# Nanobody designs against the Lactobacillales Veg protein

Target, the Veg protein: MPSTIDKIKSELTDNKGMPVTITTQLGRKKAKQQKGILKEVYPSVFIVELNDDTFVDRVSYSYTDVLTENIKLEFGDESVVE

Starting nanobody, numbered sequentially rather than by an antibody scheme: QVQLVESGGGLVQAGGTLKLSCAASGSTSDIDMMAWYRQAPGKQRELVASIIDDRDPDYADSVKGRFTISKDNAENTLYLRMNSLKPEDTAVYYCKAVRWRRLRVTSYWGQGTQVTVSS

All structures and effects on binding described here come from computation, not experiment.

## Isoleucine 52 to glutamate, aspartate 53 to glutamate, leucine 103 to tyrosine

In the binder's CDR2, Ile52 packs against the target's Thr4 and Leu67, and Asp53 hydrogen-bonds to Thr4. In CDR3, Leu103 touches the target's Glu11 and Phe75, with a backbone hydrogen bond to Glu11.

Following these edits, the target is predicted to be bound far worse than by the starting design, which remains the running best. No reliable pose emerges. Placing a charge against the greasy Leu67 is one plausible cost.

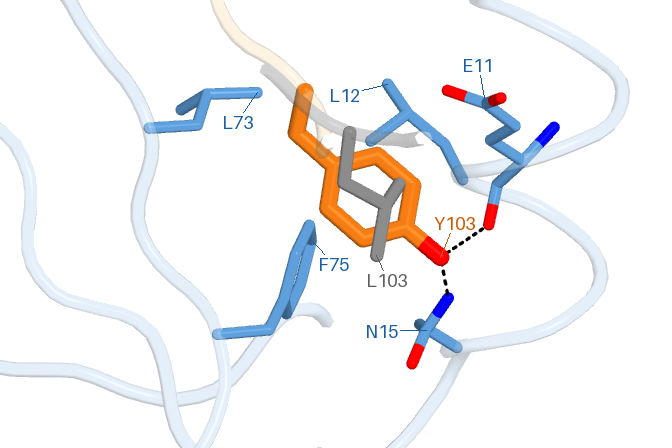
Leucine 103 to tyrosine near the target's Glu11 and Phe75, with the old side chain gray, the new one orange and target residues blue. Only one of the repeated predictions is pictured each time, with dashes for its possible hydrogen bonds; only those that persist from model to model count as bonds in the text.

## Methionine 33 to leucine, arginine 101 to phenylalanine, arginine 102 to glycine

Met33, in CDR1, rests on the target's Leu67 and Thr68. In CDR3, Arg101 grazes the target's Glu11 and the Arg102 backbone hydrogen-bonds to it.

This variant loses much of its predicted affinity and is dropped. Its placement is uncertain, but glycine may loosen the loop that addresses Glu11.

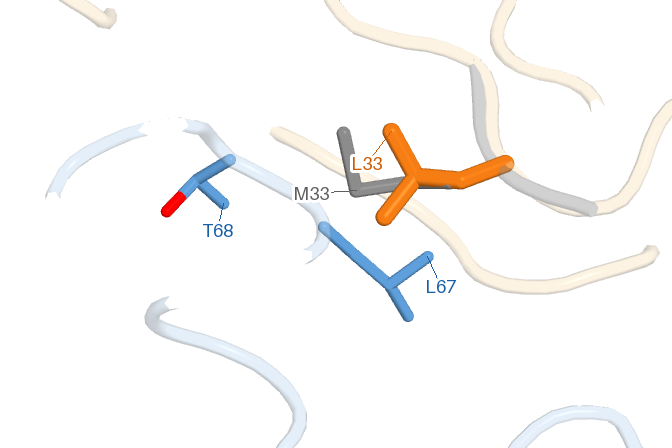
Methionine 33 to leucine, overlaid on the earlier pose, by the target's Leu67 and Thr68.

## Aspartate 32 to leucine, valine 98 to leucine, serine 107 to asparagine

Asp32, in CDR1, hydrogen-bonds to the target's Thr4 and forms a salt bridge with its Lys7. In CDR3, Val98 meets the target's Leu67 and Ser107 brushes its Glu69.

Relative to the running best, these edits greatly weaken the modelled association and are discarded. No dependable pose results. Leucine can make neither of Asp32's polar bonds, a likely contributor.

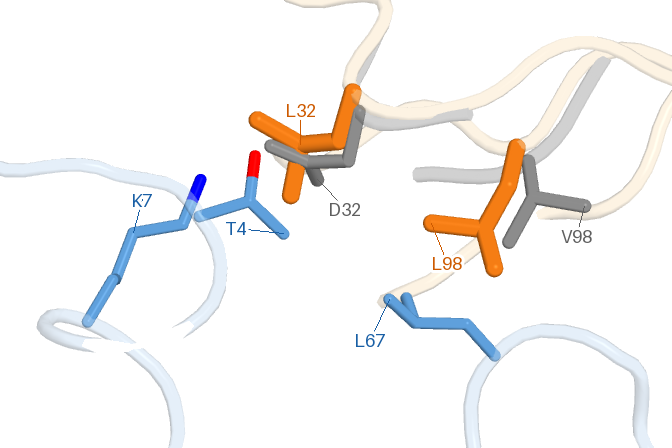
Aspartate 32 and valine 98 to leucine, overlaid on the earlier pose, near the target's Thr4, Lys7 and Leu67.

## Methionine 33 to leucine, arginine 99 to isoleucine, serine 107 to glycine

Met33 lies on the target's Leu67 and Thr68, and Ser107 skims its Glu69. Arg99, in CDR3, has no lasting contact.

With these edits, the predicted association improves, and this becomes the running best. Leu33 keeps both contacts, Ile99 and Gly107 make no steady ones, and the binder's Trp100 now reaches Leu67. Snugger hydrophobic packing may explain the gain. Leu33 alone evidently does not account for the second design's loss.

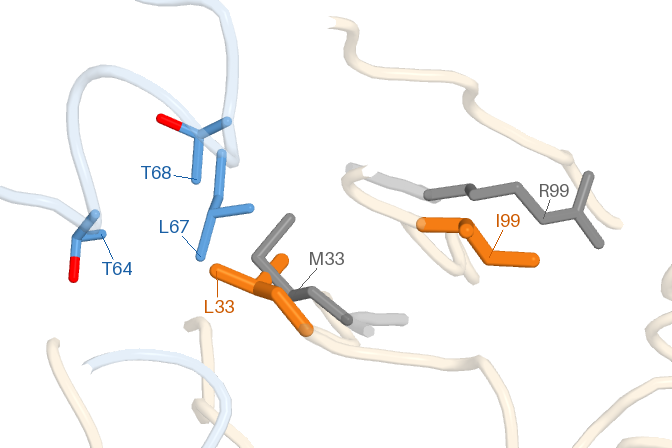
Methionine 33 to leucine and arginine 99 to isoleucine, with the target's Thr64, Leu67 and Thr68.

## Aspartate 32 to asparagine, proline 57 to threonine, arginine 102 to serine

Asp32 bonds with the target's Thr4 and Lys7, and the Arg102 backbone with its Glu11. Pro57, in CDR2, has no steady partner.

For this variant, predicted affinity stays about level, and the running best stands. Asn32 keeps the Thr4 hydrogen bond but loses the salt bridge, Ser102 only grazes Glu11, and the binder's Leu33 and Trp100 shed some contacts. A small polar side chain at 32 may matter more than its charge.

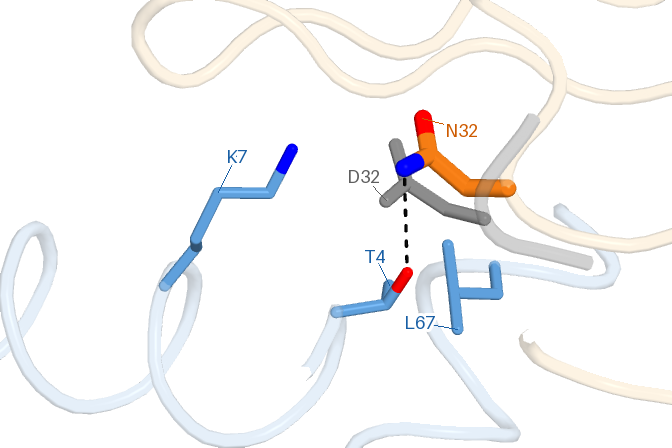
Aspartate 32 to asparagine beside the target's Thr4, Lys7 and Leu67.

## Isoleucine 99 to threonine, arginine 101 to serine, valine 105 to threonine

Ile99 makes no steady contact, Arg101 brushes the target's Glu11, and Val105, also in CDR3, packs against the target's Val66 and Glu69.

Following these edits, the target is expected to be bound better, and all three carry forward. Thr105 keeps valine's packing and adds a hydrogen bond to Glu69. The binder's Lys96 gains one to the target's Thr68 backbone, though Leu33 and Trp100 lose some contacts. Threonine, shaped like valine but bearing a hydroxyl, plausibly suits this partly greasy, partly acidic spot.

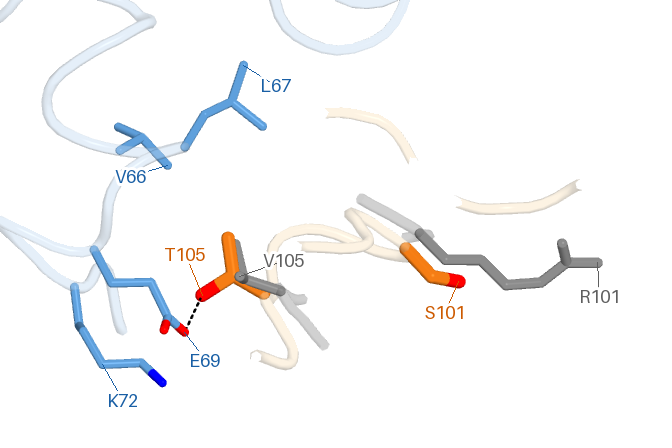
Valine 105 to threonine and arginine 101 to serine, with the target's Val66 and Glu69.

## Leucine 33 to methionine, threonine 105 to valine, glycine 107 to serine

Leu33 touches the target's Leu67, Thr105 sits on its Val66 and bonds to Glu69, and Gly107 lies just against Glu69.

This variant loses predicted affinity heavily and is set aside. Met33 adds contact with the target's Thr68 and Ser107 hydrogen-bonds to Glu69, but Val105 cannot. The lost threonine bond may matter, although the contacts hardly explain so large a drop.

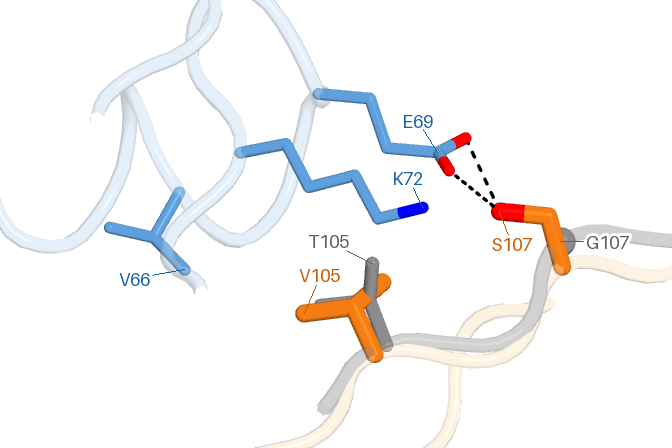
Threonine 105 to valine and glycine 107 to serine near the target's Val66, Glu69 and Lys72.

## Isoleucine 52 to glutamine, arginine 55 to lysine, glycine 107 to tyrosine

Ile52 contacts the target's Thr4 and Leu67. Arg55, in CDR2, skims the target's Ser3, and Gly107 its Glu69.

Relative to the running best, the edits sharply weaken the computed association and are not kept. The binder finds no convincing pose. Glutamine may be too polar for Leu67, and tyrosine too bulky beside Glu69.

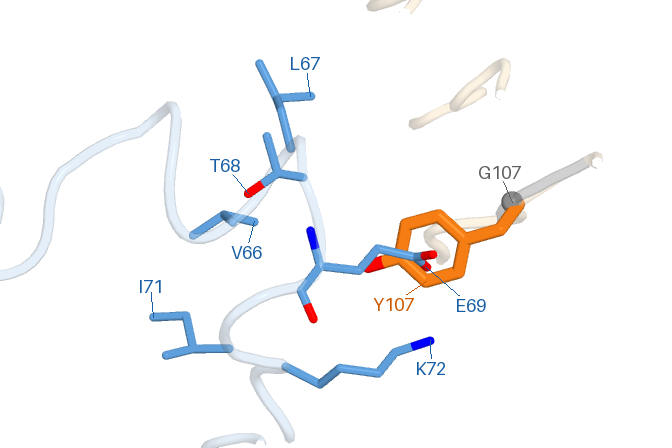
Glycine 107 to tyrosine, overlaid on the earlier pose, near the target's Thr68, Glu69 and Lys72.

## Aspartate 32 to tyrosine, isoleucine 52 to leucine, leucine 103 to arginine

Asp32 bonds to the target's Thr4 and Lys7, Ile52 covers its Thr4 and Leu67, and Leu103 meets its Glu11 and Phe75.

With these edits, the predicted association deteriorates badly, leaving the running best unchanged. No pose is trustworthy. Arginine could in principle pair with Glu11, but may fit poorly against Phe75.

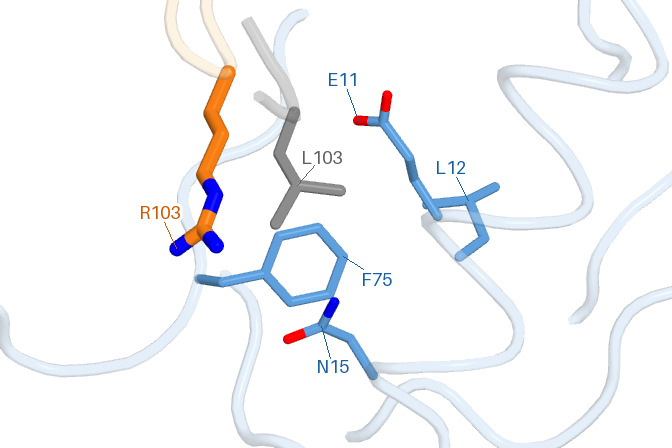
Leucine 103 to arginine, overlaid on the earlier pose, by the target's Glu11 and Phe75.

## Leucine 33 to valine, valine 98 to alanine, glycine 107 to aspartate

Leu33 and Val98 both press on the target's Leu67, while Gly107 grazes its Glu69.

For this variant, predicted affinity falls steeply, and it is dropped. Its pose is unresolved. Shorter side chains probably leave Leu67 poorly covered, and aspartate may repel Glu69.

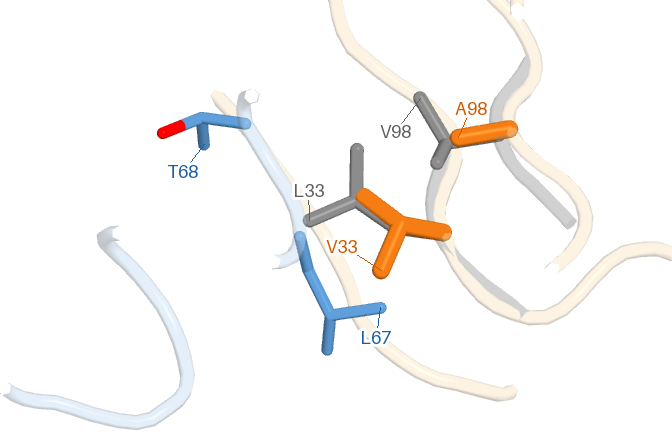
Leucine 33 to valine and valine 98 to alanine, overlaid on the earlier pose, by the target's Leu67 and Thr68.

## Aspartate 32 to phenylalanine, leucine 103 to glycine, glycine 107 to proline

Asp32 engages the target's Thr4 and Lys7, Leu103 its Glu11 and Phe75, and Gly107, faintly, its Glu69.

Following these edits, the target is predicted to be bound much worse, so none is retained. No clear pose appears. Phenylalanine lacks polar groups, glycine offers Phe75 no side chain, and proline restricts the backbone; any could contribute.

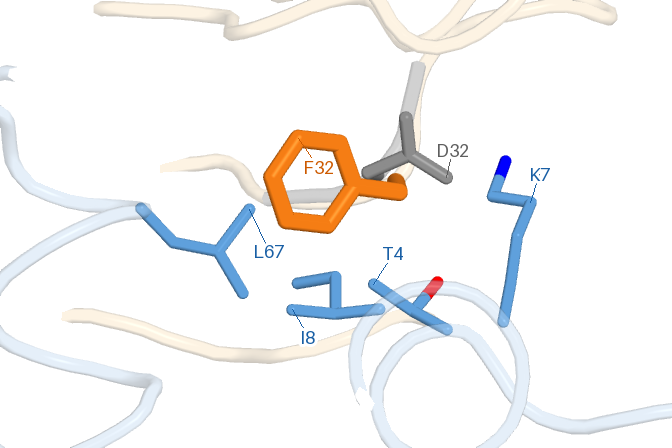
Aspartate 32 to phenylalanine, overlaid on the earlier pose, near the target's Thr4 and Lys7.

## Aspartate 54 to glycine, proline 57 to threonine, serine 101 to arginine

Asp54 and Pro57, in CDR2, have no steady target contact, and Ser101 just reaches the target's Glu11.

This variant gains predicted affinity and becomes the running best. None of the new residues touches the target steadily, so their contacts do not explain the gain. Altered loop shape or a more positive overall charge might.

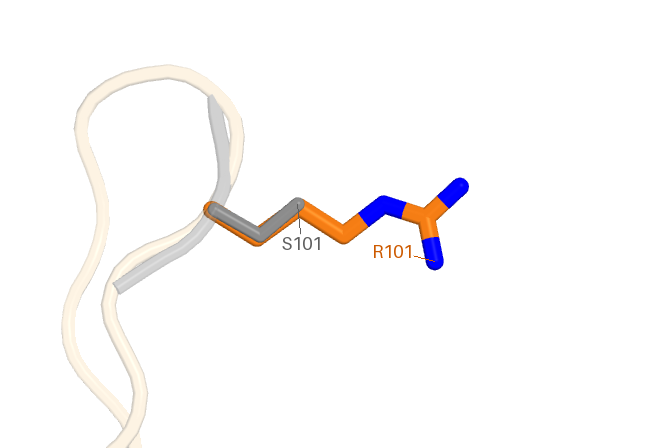
Serine 101 to arginine, with no target residue near enough to draw.

## Aspartate 32 to threonine, isoleucine 52 to alanine, leucine 103 to valine

Asp32 bonds with the target's Thr4 and Lys7, Ile52 leans on its Thr4 and Leu67, and Leu103 on its Glu11 and Phe75.

Relative to the running best, these edits severely weaken the modelled association and are discarded. The pose is uncertain. Alanine and valine may fall short of the surfaces their larger predecessors cover.

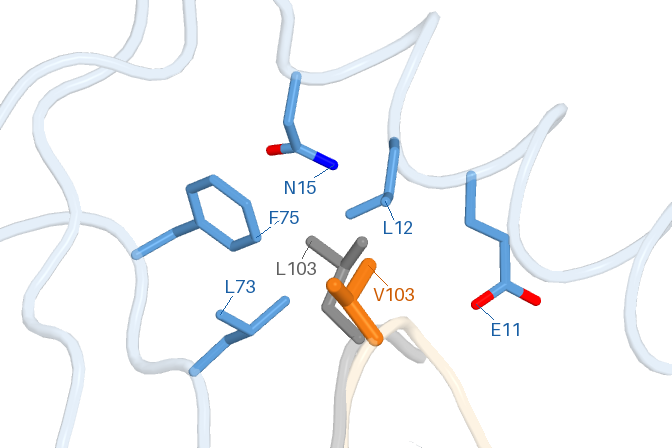
Leucine 103 to valine near the target's Glu11, Leu12 and Phe75.

## Aspartate 53 to threonine, arginine 102 to histidine, glycine 107 to tyrosine

Asp53 hydrogen-bonds to both backbone and side chain of the target's Thr4, and Arg102 now only skims its Glu11. In the current running best, the Gly107 backbone hydrogen-bonds to the target's Glu69.

With these edits, the predicted association deteriorates greatly, and they are dropped. No credible pose forms. Threonine probably cannot reproduce aspartate's grip on Thr4, and tyrosine may crowd Glu69.

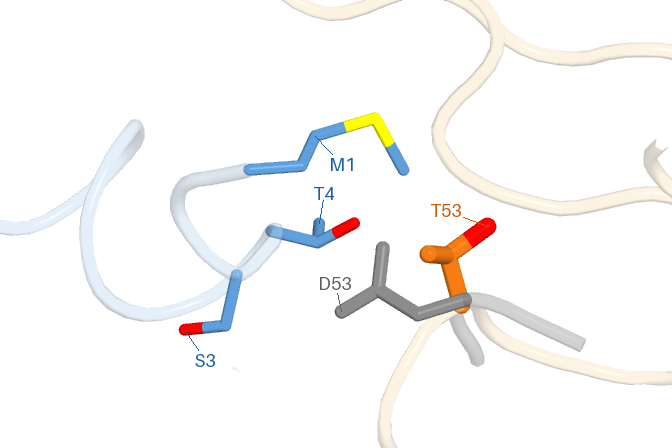
Aspartate 53 to threonine by the target's Met1, Ser3 and Thr4.

## Leucine 33 to tyrosine, threonine 105 to valine, glycine 107 to serine

Leu33 rests on the target's Leu67. Thr105 touches the target's Val66, and both Thr105 and Gly107 hydrogen-bond to its Glu69.

For this variant, predicted affinity falls far, and the running best stays. Tyr33 touches Leu67 and the target's Thr68. Val105 loses Val66 and the hydrogen bond, and the binder's Val98 leaves Glu69. Ser107 bonds to Glu69, apparently without compensating.

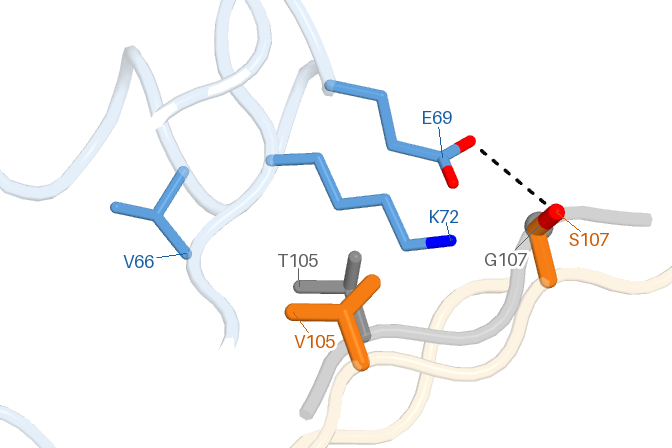
Threonine 105 to valine and glycine 107 to serine beside the target's Val66, Glu69 and Lys72.

## Aspartate 53 to asparagine, arginine 55 to serine, glycine 107 to phenylalanine

Asp53 grips the target's Thr4, Arg55 brushes its Ser3, and the Gly107 backbone bonds to its Glu69.

Following these edits, the target is expected to be bound far worse, and none is kept. There is no reliable pose. Asparagine accepts hydrogen bonds less strongly than aspartate, and a ring at 107 may again be too large.

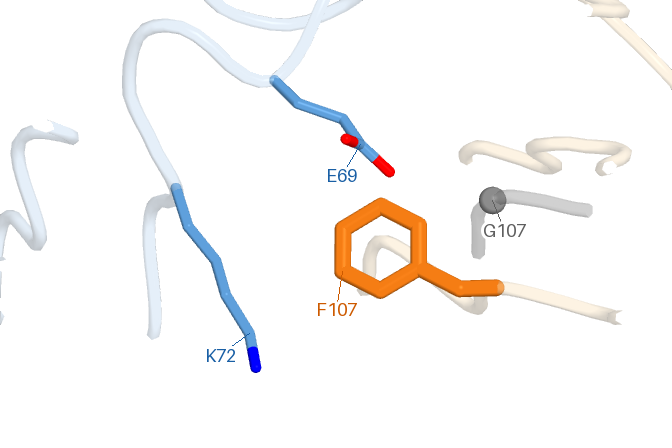
Glycine 107 to phenylalanine near the target's Glu69 and Lys72.

## Aspartate 32 to histidine, leucine 103 to phenylalanine, arginine 104 to serine

Asp32 pairs with the target's Thr4 and Lys7, and Leu103 meets its Glu11 and Phe75. Arg104, in CDR3, grazes the target's Glu74.

This variant loses a great deal of predicted affinity and is discarded. Its placement is unclear. Rings at 32 and 103 may fit poorly where smaller side chains sit.

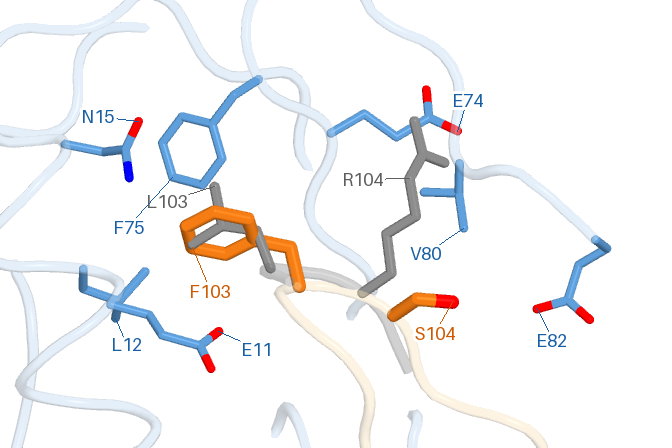
Leucine 103 to phenylalanine and arginine 104 to serine, with the target's Glu11, Glu74 and Phe75.

## Leucine 33 to methionine, threonine 105 to valine, glycine 107 to serine, with Gly54, Thr57 and Arg101 present

Leu33 contacts the target's Leu67, Thr105 its Val66 and Glu69, and Gly107 its Glu69.

Relative to the running best, these reversions again weaken the computed association greatly and are not adopted. Met33 adds the target's Thr68 and Ser107 bonds to Glu69, but the hydrogen bonds from the binder's 105 to Glu69 and Lys96 to Thr68 vanish. Val105 and Ser107 recur in three large losses, which casts suspicion on the pair without separating them.

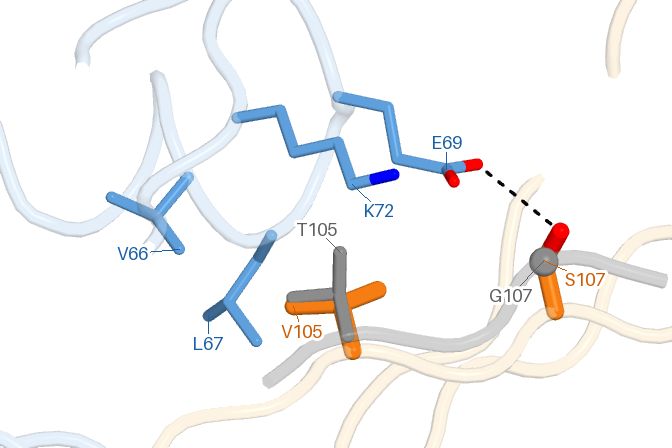
Threonine 105 to valine and glycine 107 to serine by the target's Val66, Leu67 and Glu69.

## Arginine 102 to lysine, leucine 103 to phenylalanine, glycine 107 to alanine

Arg102 skims the target's Glu11, Leu103 packs on its Glu11 and Phe75, and backbone hydrogen bonds link Leu103 to Glu11 and Gly107 to the target's Glu69.

With these edits, the predicted association deteriorates, and the running best stands. Lys102 still grazes Glu11. Phe103 spreads onto the target's Leu12, Asn15 and Leu73, yet both backbone bonds disappear and the binder's Thr105 leaves the target's Val66. The extra packing seems not to repay those losses.

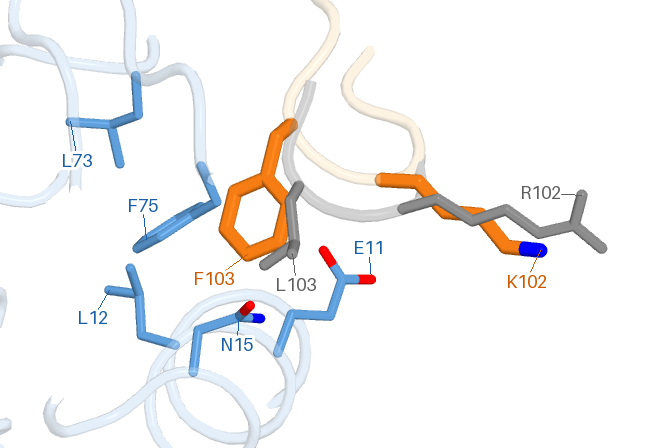
Leucine 103 to phenylalanine and arginine 102 to lysine, with the target's Glu11, Leu12, Asn15, Leu73 and Phe75.

## What this target wants from a binder

The best design overall is the twelfth, predicted to bind far better than the start. It differs by Leu33, Gly54, Thr57, Thr99, Thr105 and Gly107.

Its sequence: QVQLVESGGGLVQAGGTLKLSCAASGSTSDIDLMAWYRQAPGKQRELVASIIDGRDTDYADSVKGRFTISKDNAENTLYLRMNSLKPEDTAVYYCKAVTWRRLRTTGYWGQGTQVTVSS

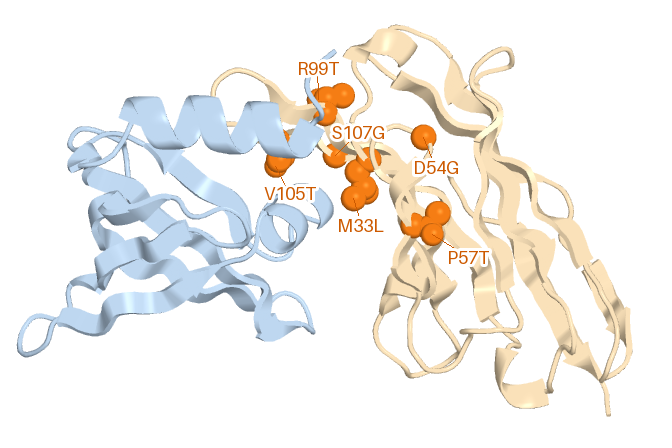
The whole complex, target pale blue and binder pale orange, with side chains that differ from the start as orange spheres.

Edits always come in groups, so single-position preferences are inferences. At the target's first helix, the predictions favor small polar binder residues: Asp53 for Thr4, and Asp32 for Thr4 and Lys7, with Asn32 apparently tolerated. The target's Leu67 suits the aliphatic Leu33, Ile52 and Val98, and its Phe75 suits Leu103.

The binder's Trp100 bridges both helices and hydrogen-bonds to the target's Glu11. Its Tyr37 and Lys96 bond to the target's Thr68 backbone, and Gln44 touches the target's Gly27 and Arg28. These four are never edited, so only their contacts support them.

Around the target's Glu69, the predictions favor the binder's Lys96 salt bridge, a hydroxyl at 105 and glycine at 107. They disfavor bulky or greasy residues at 32, polar or shortened ones at 52, replacements for Asp53 or Leu103, and large or acidic side chains at 107. Added contacts do not appear worth having when hydrogen bonds to Glu11 or Glu69 are lost with them.